# Interface substitutions in an antibody Fv designed against a DUF2513 protein

The target was a DUF2513 domain-containing protein from Nitrososphaerota, possibly a single domain of it. The site was mostly helical, with adjoining loop and strand residues.

Target sequence: MVLPLKNIIYEKINNAKHTTDKDLLKILIKEKIDVSQKDINKVLLHLEIMNLISVRWDGKDKKRIEISNKEHEKSNAMW

Starting Fv: VH: QVQLVQSGAEVKKPGASVKVSCKAFGYTFTRRVTHWVRQAPGQGLEWVGWIFPKRNAPNYAQKFQGRVTMTRDTSISTAYMELSRLRSDDTAVYYCARLNPRGNSLDIWGQGTMVTVSS VL: DIQMTQSPSSVSASVGDRVTIACRASESIGTLLNWYQQRPGKAPQLLIYAASTLHSGVPSRFSGSGSGTDFTLTINSLQPEDFATYYCQQLDLDTSTFGGGTKLEIK

Predicted starting complex, target first:
């Protein structure tokens, strides 16, 4: 069974505490998951909309990512 | 006291543009997606798109790509929808609505803005 | 695009009746299905989300069921305030489509 991409990405963010969109791409490629930076960025936008992560831009092409402090307000529709 | 208050009715000629505003009260505007939905007289509901105000990140229904622009001003908790190159079949009530991310649903709606396009 | 087909387009019923309204999706949408009530001249109001969960303040005579492609809204023991138009909605973070609506009229 293959987990949805957003569940995989959320788990990686949760385990890392702090990460970047570039580091997420490197991790997923190393695990042989076929994704693009565009796919990751779309998932990150959706996770932010669902209040599950915080995203801060660190320059034009790098995003800092961490788990949101308001986890008890998670979207029921995420999974 | 959670509510969305929209700008007043507009009458436009074909070929013009219209910009409808939607001001949010009683919640953190930037943390919630705002949807736009329209309803032609006597017709059903039609989704136009949404904007995520925190990122100024819009998403449009394919039918409106190239004619609609969704923006916001976070300093006044206001979302905007602009529709260009108006034609008579754009005559509708335009609603804004808030996304409830917990339920993935539109739980608060504005009162609607009537836009009439007539020559 | 996902198409949402609602039936019937209208139904005539009496106070106290049970009414069932159907909504069908052109492809599986899981439980990402909402129901709205719209009274004449008013904005829509959320009734049910996630196919079967009642929104806060909605009377228990409303219920929703279904998953995948086939969904129903049931109103038990109709009240005078229930005569309105009902819309289903598929909503995910990428797109949204409403059904054509079902007008519930007093017999």
């Amino acid at each position: 069974m293959v987990l949805p991409l957003k569940n995989i990405i959320y788990e990686k963010i949760n385990n890392a505490k702090h990460t970047t969109d570039k580091d997420l791409l490197k991790i997923l490629i190393k695990e042989k998951i076929d994704v693009s930076q565009k796919d990751i960025n779309k998932v990150l936008l959706h996770l932010e909309i669902m209040n599950l992560i915080s995203v801060r831009w660190d320059g034009k092409d790098k995003k800092r990512i961490e788990i949101s402090n308001k986890e008890h307000e998670k979207s029921n529709a995420m999974w | 006291q959670v509510q969305l208050v929209q700008s007043g009715a507009e009458v436009k000629k074909p070929g013009a543009s219209v910009k409808v505003s939607c001001k949010a009260f009683g919640y953190t505007f930037t943390r919630r997606v705002t949807h736009w939905v329209r309803q032609a007289p006597g017709q059903g509901l039609e989704w136009v798109g949404w904007i995520f105000p925190k990122r100024n990140a819009p998403n449009y229904a394919q039918k409106f790509q190239g004619r609609v622009t969704m923006t916001r001003d976070t300093s006044i908790s206001t979302a905007y929808m602009e529709l260009s190159r108006l034609r008579s079949d754009d005559t509708a009530v335009y609603y804004c609505a808030r996304l409830n991310p917990r339920g993935n649903s539109l739980d608060i709606w504005g009162q609607g803005t009537m836009v009439t396009v007539s020559s | 695009d996902i198409q949402m087909t609602q039936s019937p387009s209208s139904v005539s019923a009496s106070v106290g009746d049970r009414v069932t309204i159907a909504c069908r999706a052109s492809e599986s949408i899981g439980t990402l299905l909402n129901w709205y009530q719209q009274r004449p001249g008013k904005a829509p109001q959320l009734l049910i989300y996630a196919a079967s969960t009642l929104h806060s303040g909605v009377p228990s005579r409303f219920s929703g069921s279904g998953s995948g492609t086939d969904f129903t809204l049931t109103i038990n023991s109709l009240q005078p305030e229930d005569f309105a138009t009902y819309y289903c909605q598929q909503l995910d973070l990428d797109t949204s489509t409403f059904g054509g609506g079902t007008k519930l009229e007093i017999k």

Numbering is sequential along each chain and follows no antibody scheme. Binder residues are marked heavy or light, and unmarked residues belong to the target. The site centered on the helical stretch from Lys42 to Met50, with Asn51, Val55, Lys74, Ala77 and Met78 nearby. All structures and outcomes below were computed rather than measured. Each design was compared with its parent sequence, the best obtained up to that point.

## 1. Heavy F52Y/heavy R102P/light D94E

This variant was predicted to bind far less tightly than the starting sequence. Originally, heavy Phe52 lay against Leu45, Glu48 and Ile49, heavy Arg102 made a backbone-to-backbone hydrogen bond with Asn76, and light Asp94 formed a salt bridge with Lys42. Proline restricts the backbone and lacks an amide hydrogen, so it may have disturbed CDR-H3. However, the variant could not be placed reliably, and no single substitution could be blamed.

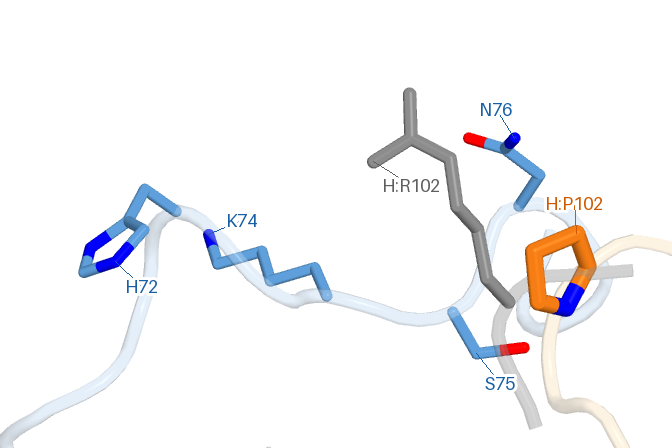
Heavy R102P overlaid on the parent pose near target Ser75 and Asn76, with the old side chain gray, the new one orange and target residues blue. Only one of the repeated predictions is pictured each time, with dashes for its possible hydrogen bonds; the text counts only contacts that most of the models share.

## 2. Heavy F52K/heavy N104W

The modelled grip on the target was much looser than before. Heavy Phe52 had covered Leu45 and Ile49, and heavy Asn104 had rested on Ala77. A charge beside those nonpolar side chains, or a bulky indole near Ala77, could have been costly, but no dependable complex emerged to distinguish them.

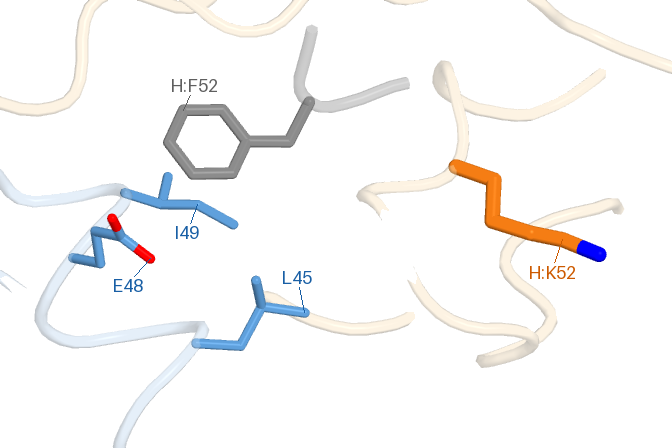
Heavy F52K overlaid on the parent pose beside target Leu45, Glu48 and Ile49.

## 3. Heavy P101V/light L93F

Predicted binding resembled that of the parent sequence, which was retained. Heavy Val101 preserved the hydrogen bond to Ser75, which came from its backbone. Light Leu93 had contacted His46 and Met50, whereas phenylalanine contacted His46 and Lys6, apparently an even exchange.

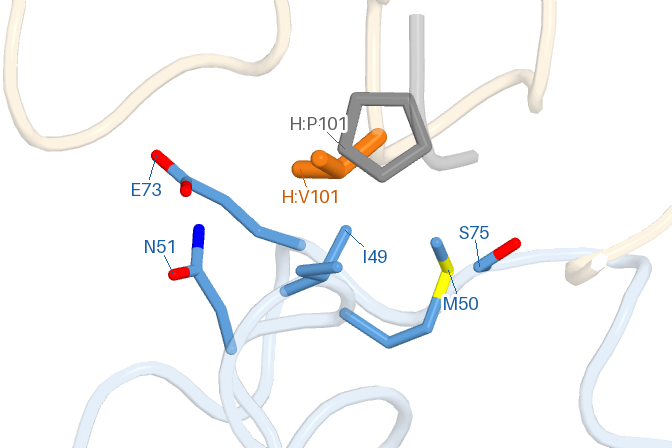
Heavy P101V with target Ile49, Met50, Asn51 and Ser75.

## 4. Heavy R31Y/heavy F52P/light L32F

This design was expected to bind far less avidly than the parent sequence. Heavy Arg31 had sat near the like-charged Lys70, and light Leu32 had only grazed Ala77. Any relief of repulsion may have been outweighed by removing the heavy Phe52 ring from the helix, although the new contacts could not be established.

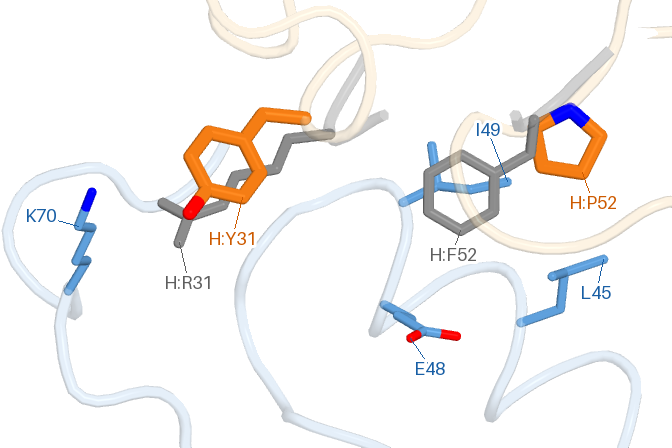
Heavy R31Y/heavy F52P overlaid on the parent pose with target Leu45, Glu48, Ile49 and Lys70.

## 5. Heavy L99I/light L32H

The variant was computed to bind much less tightly than the parent sequence. Heavy Leu99 and light Leu32 had made only marginal contact with Ile49 and Ala77, respectively, and the variant had no trustworthy placement. Such slight contacts did not explain so large a loss.

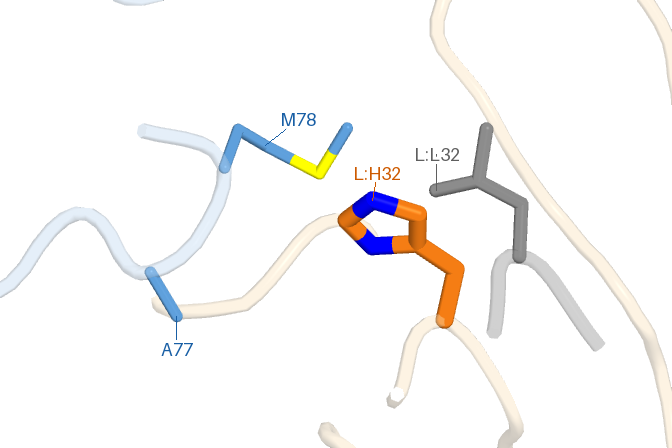
Light L32H near target Ala77 and Met78.

## 6. Heavy F52Y/light L32A/light L93F

The predicted grip was tighter than before, and this design became the parent sequence. Heavy Tyr52 in CDR-H2 kept the ring contacts with Leu45, Glu48 and Ile49 and added a hydrogen bond to Glu48, as its hydroxyl allows. Light Phe93 in CDR-L3 lay along Lys42, Leu45 and His46, while light Ala32 made no persistent contact. The gains apparently outweighed the loss of packing by heavy Lys54 on Glu48 and heavy Ala57 on Leu45. The result also suggested that tyrosine alone had not caused the decline in design 1.

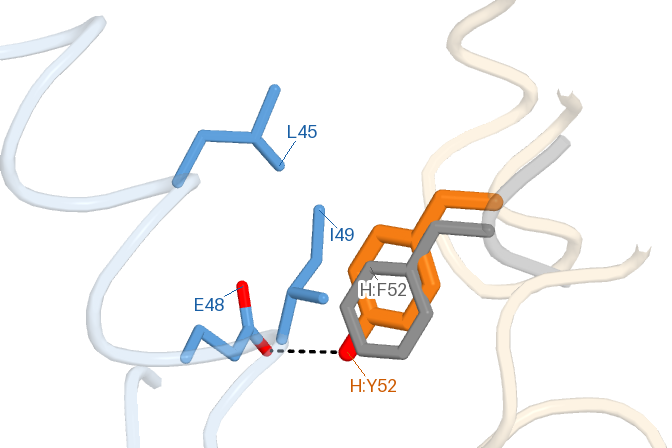
Heavy F52Y beside target Leu45, Glu48 and Ile49.

## 7. Heavy Y52V/heavy R102K

Computed binding trailed far behind that of the parent sequence. Heavy Arg102 had rested against Glu73, and lysine preserved its charge. Valine offered neither the ring nor the hydroxyl that heavy Tyr52 had presented to the helix, making it the likelier cause, though no reliable structure confirmed this.

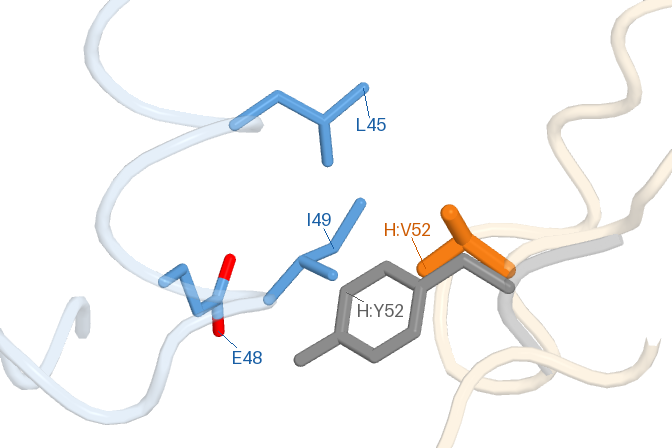
Heavy Y52V overlaid on the parent pose with target Leu45, Glu48 and Ile49.

## 8. Heavy R31S/heavy A57V/heavy L99W

This variant was expected to bind about as well as the parent sequence and was not carried forward. Heavy Val57 and heavy Trp99 turned glancing contacts with Leu45 and Ile49, respectively, into firmer packing. The faint contacts of heavy Leu99 with Met50 and heavy Arg31 with Asn51 disappeared. Larger nonpolar side chains thus seemed to fit, without net benefit in this combination.

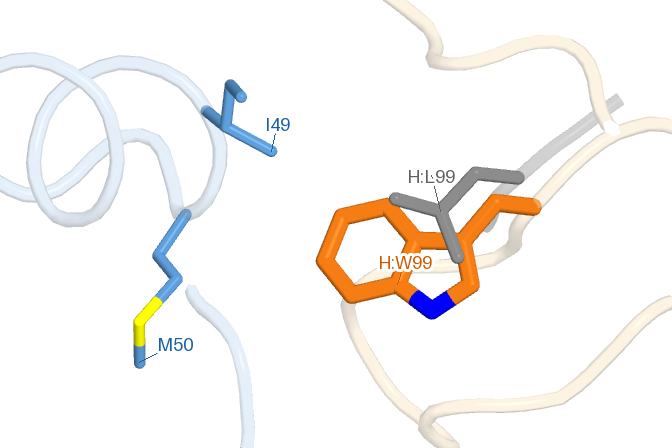
Heavy L99W beside target Ile49 and Met50.

## 9. Heavy Y52V/light F93N

The variant was predicted to bind far less tightly than the parent sequence. Heavy Tyr52 and light Phe93 had together covered the helix from Lys42 to Ile49. Replacing both rings with smaller side chains probably removed much of the buried surface, and no credible binding mode was found.

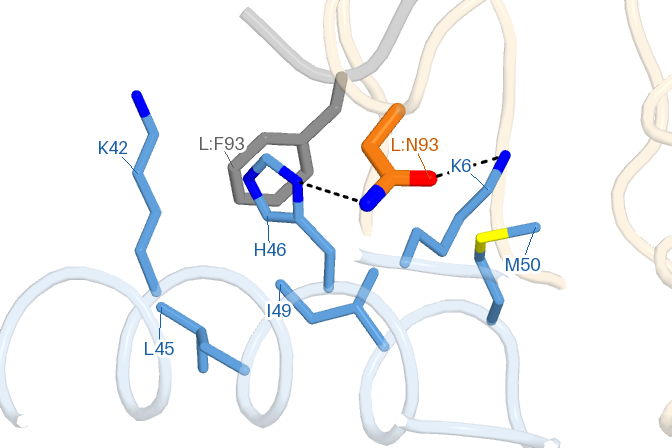
Light F93N with target Lys42, Leu45, His46 and Ile49.

## 10. Heavy P101Y/light F93Y

The modelled grip was looser than before. Heavy Tyr101 kept the Met50 contact and reached Asn51, but the Fv shifted on the target. Light Tyr93 left Lys42 and Leu45 to lie against Lys6, His46, Met50 and Met78, with a backbone hydrogen bond to His46, which light Asp94 now also touched. These new contacts apparently did not compensate for the displacement.

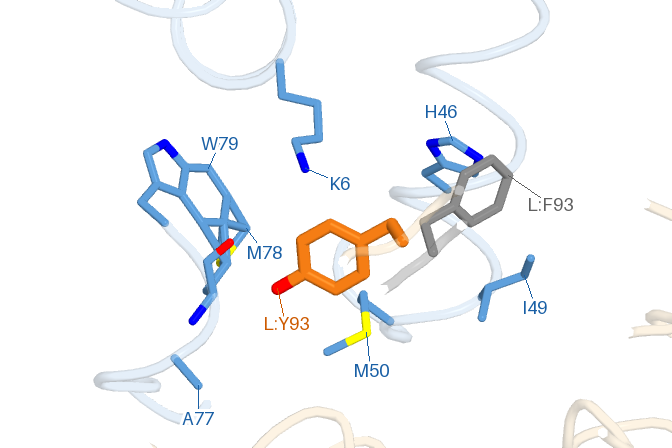
Light F93Y among target Lys6, His46, Met50 and Met78.

## 11. Heavy L99F/light T31I

Predicted binding surpassed that of the parent sequence, and both substitutions were carried forward. Heavy Phe99 in CDR-H3 settled against Ile49 and Met50, which leucine had merely brushed. Light Ile31 in CDR-L1 reached Ala77, whereas threonine had made no lasting contact. Both added nonpolar packing, and their contributions could not be separated.

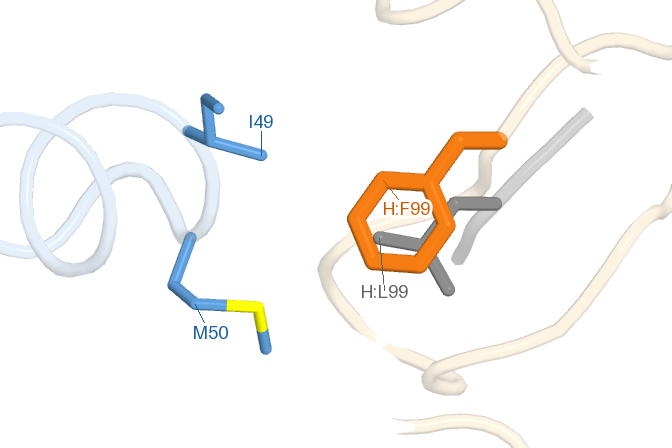
Heavy L99F beside target Ile49 and Met50.

## 12. Heavy S105D/light A32N

This design was expected to bind more avidly than the parent sequence and replaced it. Unlike alanine, light Asn32 engaged the target, hydrogen bonding to the Ala77 backbone and resting on Met78, although light Ile31 lost its Ala77 contact. A short amide is well suited to pairing with exposed backbone, which may explain the gain. Heavy position 105 made no consistent contact before or after, but an indirect effect remained possible.

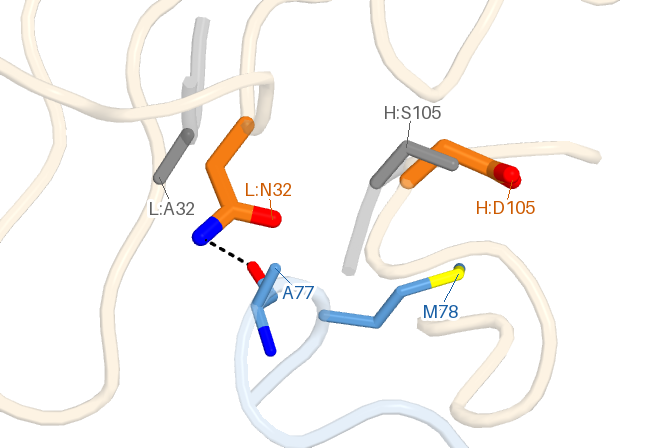
Light A32N/heavy S105D with target Ala77 and Met78.

## 13. Heavy A57G/light F93L

The variant was computed to bind much less tightly than the parent sequence. Heavy Ala57 had again been in contact with Leu45, and glycine removed that contact. Light Leu93 retained His46 and Ile49 and gained Met50, but did not reach Lys42 or Leu45 as phenylalanine had. Both substitutions thus uncovered Leu45, a plausible cause alongside the lost hydrogen bond from light Asn32 to Ala77.

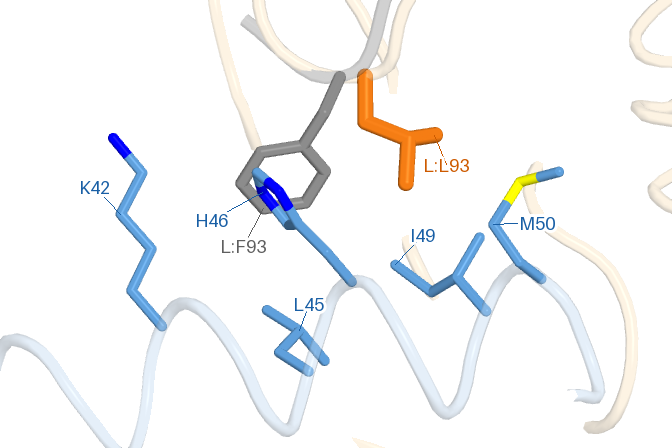
Light F93L with target Lys42, Leu45, His46, Ile49 and Met50.

## 14. Heavy P101S/heavy N104I

The predicted grip was far looser than before. Heavy Pro101 had lain against Met50 and Asn51, whereas serine met Ile49, and heavy Ile104 lost the faint contacts of asparagine with Met50 and Met78. The Fv moved, bringing heavy Arg102 onto Glu73 and light Phe93 onto Met50. In exchange, heavy Trp50 left Ile49, heavy Phe99 left Met50, and heavy Tyr52 lost its hydrogen bond to Glu48. The original residues may have held CDR-H3 in a shape that supported the wider interface.

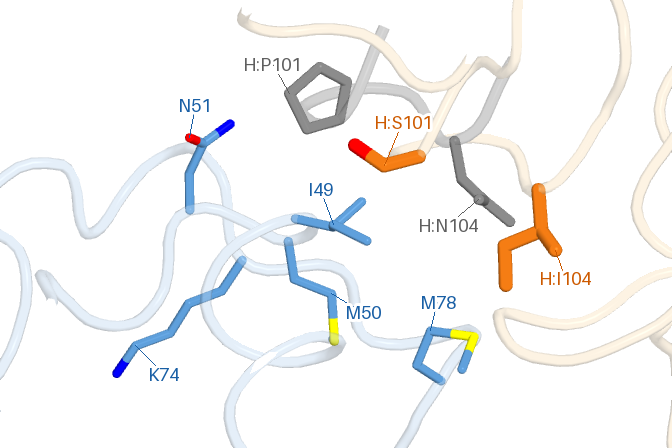
Heavy P101S/heavy N104I with target Ile49, Met50, Asn51 and Met78.

## 15. Heavy R55Y/heavy P101N

Modelled binding fell short of that of the parent sequence. Heavy Arg55 had combined packing on Leu45, a salt bridge to Glu48 and a hydrogen bond to the Val55 backbone. Tyrosine kept Leu45 and hydrogen bonded to Glu48, while heavy Lys54 took over the Val55 bond. The missing charge pair may have mattered, as may the failure of heavy Asn101 to contact Asn51 in addition to Met50.

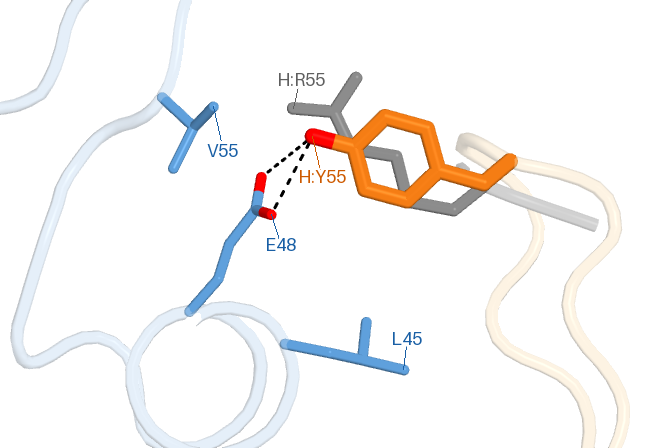
Heavy R55Y beside target Leu45, Glu48 and Val55.

## 16. Heavy Y52F/heavy D105S/light N32L

This variant, which restored the starting residues at these positions, was expected to bind less avidly than the parent sequence. Heavy Phe52 preserved the ring packing but could not hydrogen bond to Glu48. Light Leu32 touched Ala77 without the backbone bond or the Met78 contact, and heavy Ser105 remained out of steady contact. The result was consistent with a contribution from these hydrogen bonds, without isolating either.

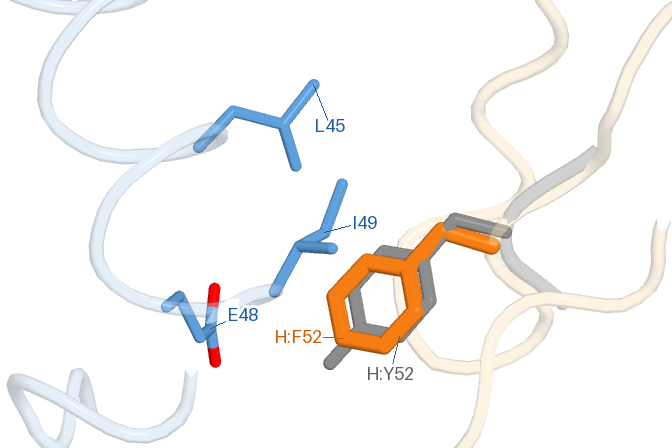
Heavy Y52F beside target Leu45, Glu48 and Ile49.

## 17. Heavy P101M/light F93S

The variant was predicted to bind far less tightly than the parent sequence. Flexible methionine replaced the rigid proline at Met50 and Asn51, and serine was probably too small and polar to cover the helix as light Phe93 had. The complex was too uncertain to test either explanation.

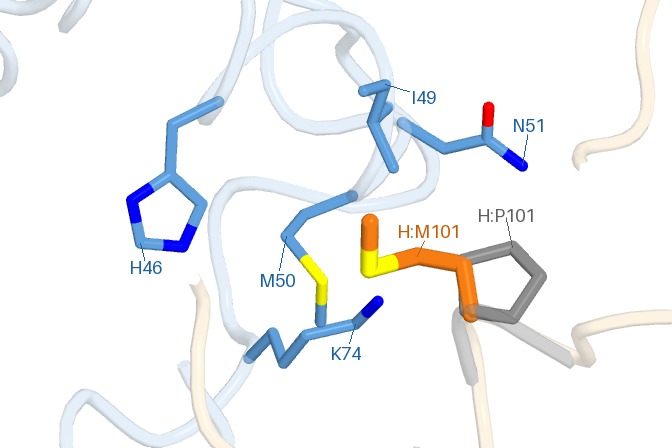
Heavy P101M overlaid on the parent pose near target Ile49, Met50 and Asn51.

## 18. Heavy W50Q/light N32M

The computed grip was much looser than before. Glutamine removed the indole that heavy Trp50 had placed on Ile49, and methionine lacked the amide that light Asn32 had offered to the Ala77 backbone. Either loss could have contributed, but no convincing placement was obtained.

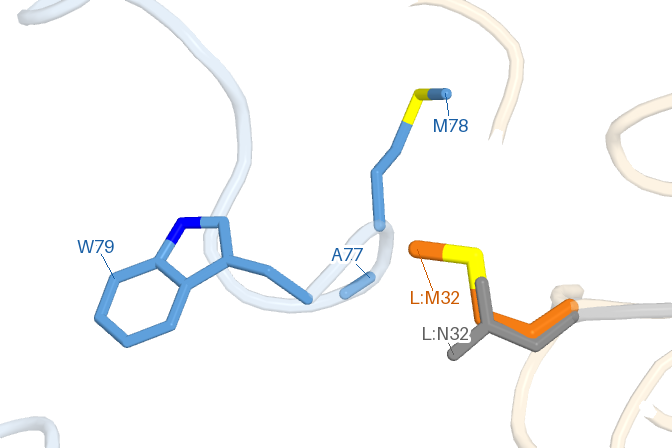
Light N32M overlaid on the parent pose near target Ala77, Met78 and Trp79.

## Final sequence and interface preferences

Design 12 was the best overall, carrying heavy F52Y/L99F/S105D and light T31I/L32N/L93F relative to the start. Its predicted binding was far better than that of the starting Fv, and its interface was modelled with moderate confidence.

Final Fv: VH: QVQLVQSGAEVKKPGASVKVSCKAFGYTFTRRVTHWVRQAPGQGLEWVGWIYPKRNAPNYAQKFQGRVTMTRDTSISTAYMELSRLRSDDTAVYYCARFNPRGNDLDIWGQGTMVTVSS VL: DIQMTQSPSSVSASVGDRVTIACRASESIGINLNWYQQRPGKAPQLLIYAASTLHSGVPSRFSGSGSGTDFTLTINSLQPEDFATYYCQQLDFDTSTFGGGTKLEIK

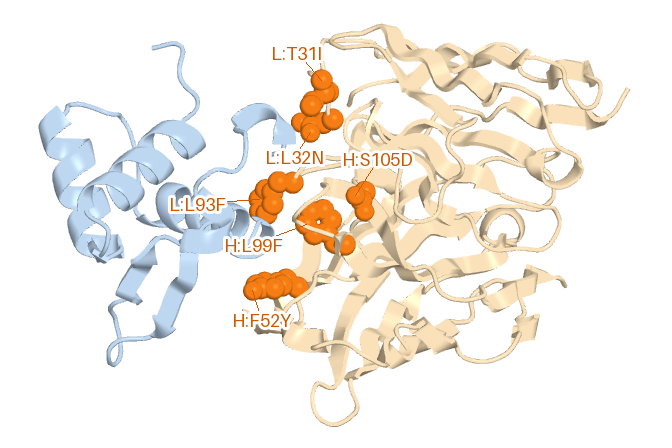
The final complex, with the target pale blue, the binder pale orange and side chains that differ from the start shown as orange spheres.

The predictions favored aromatic coverage of the nonpolar helical face formed by Leu45, Ile49 and Met50. Heavy Trp50, heavy Tyr52, heavy Phe99 and light Phe93 supplied it, supported by the smaller heavy Val33, heavy Ala57 and heavy Pro101. Around this patch, the favored design offered matched polar partners: the heavy Tyr52 hydroxyl and positively charged heavy Lys54 and heavy Arg55 for Glu48, acidic light Asp94 for Lys42, and the light Asn32 amide for the Ala77 backbone. Light Asn32 and light Ala50 also rested on Met78.

The predictions disfavored designs that removed the ring at heavy position 50 or 52, replaced heavy Arg55, or exchanged light Phe93 for a smaller residue or tyrosine. Replacing heavy Pro101 accompanied a loss in every case except valine, and added bulk did not always help. Because substitutions were always made together, these preferences remained inferences, best supported for aromatic rings at heavy position 52 and light position 93.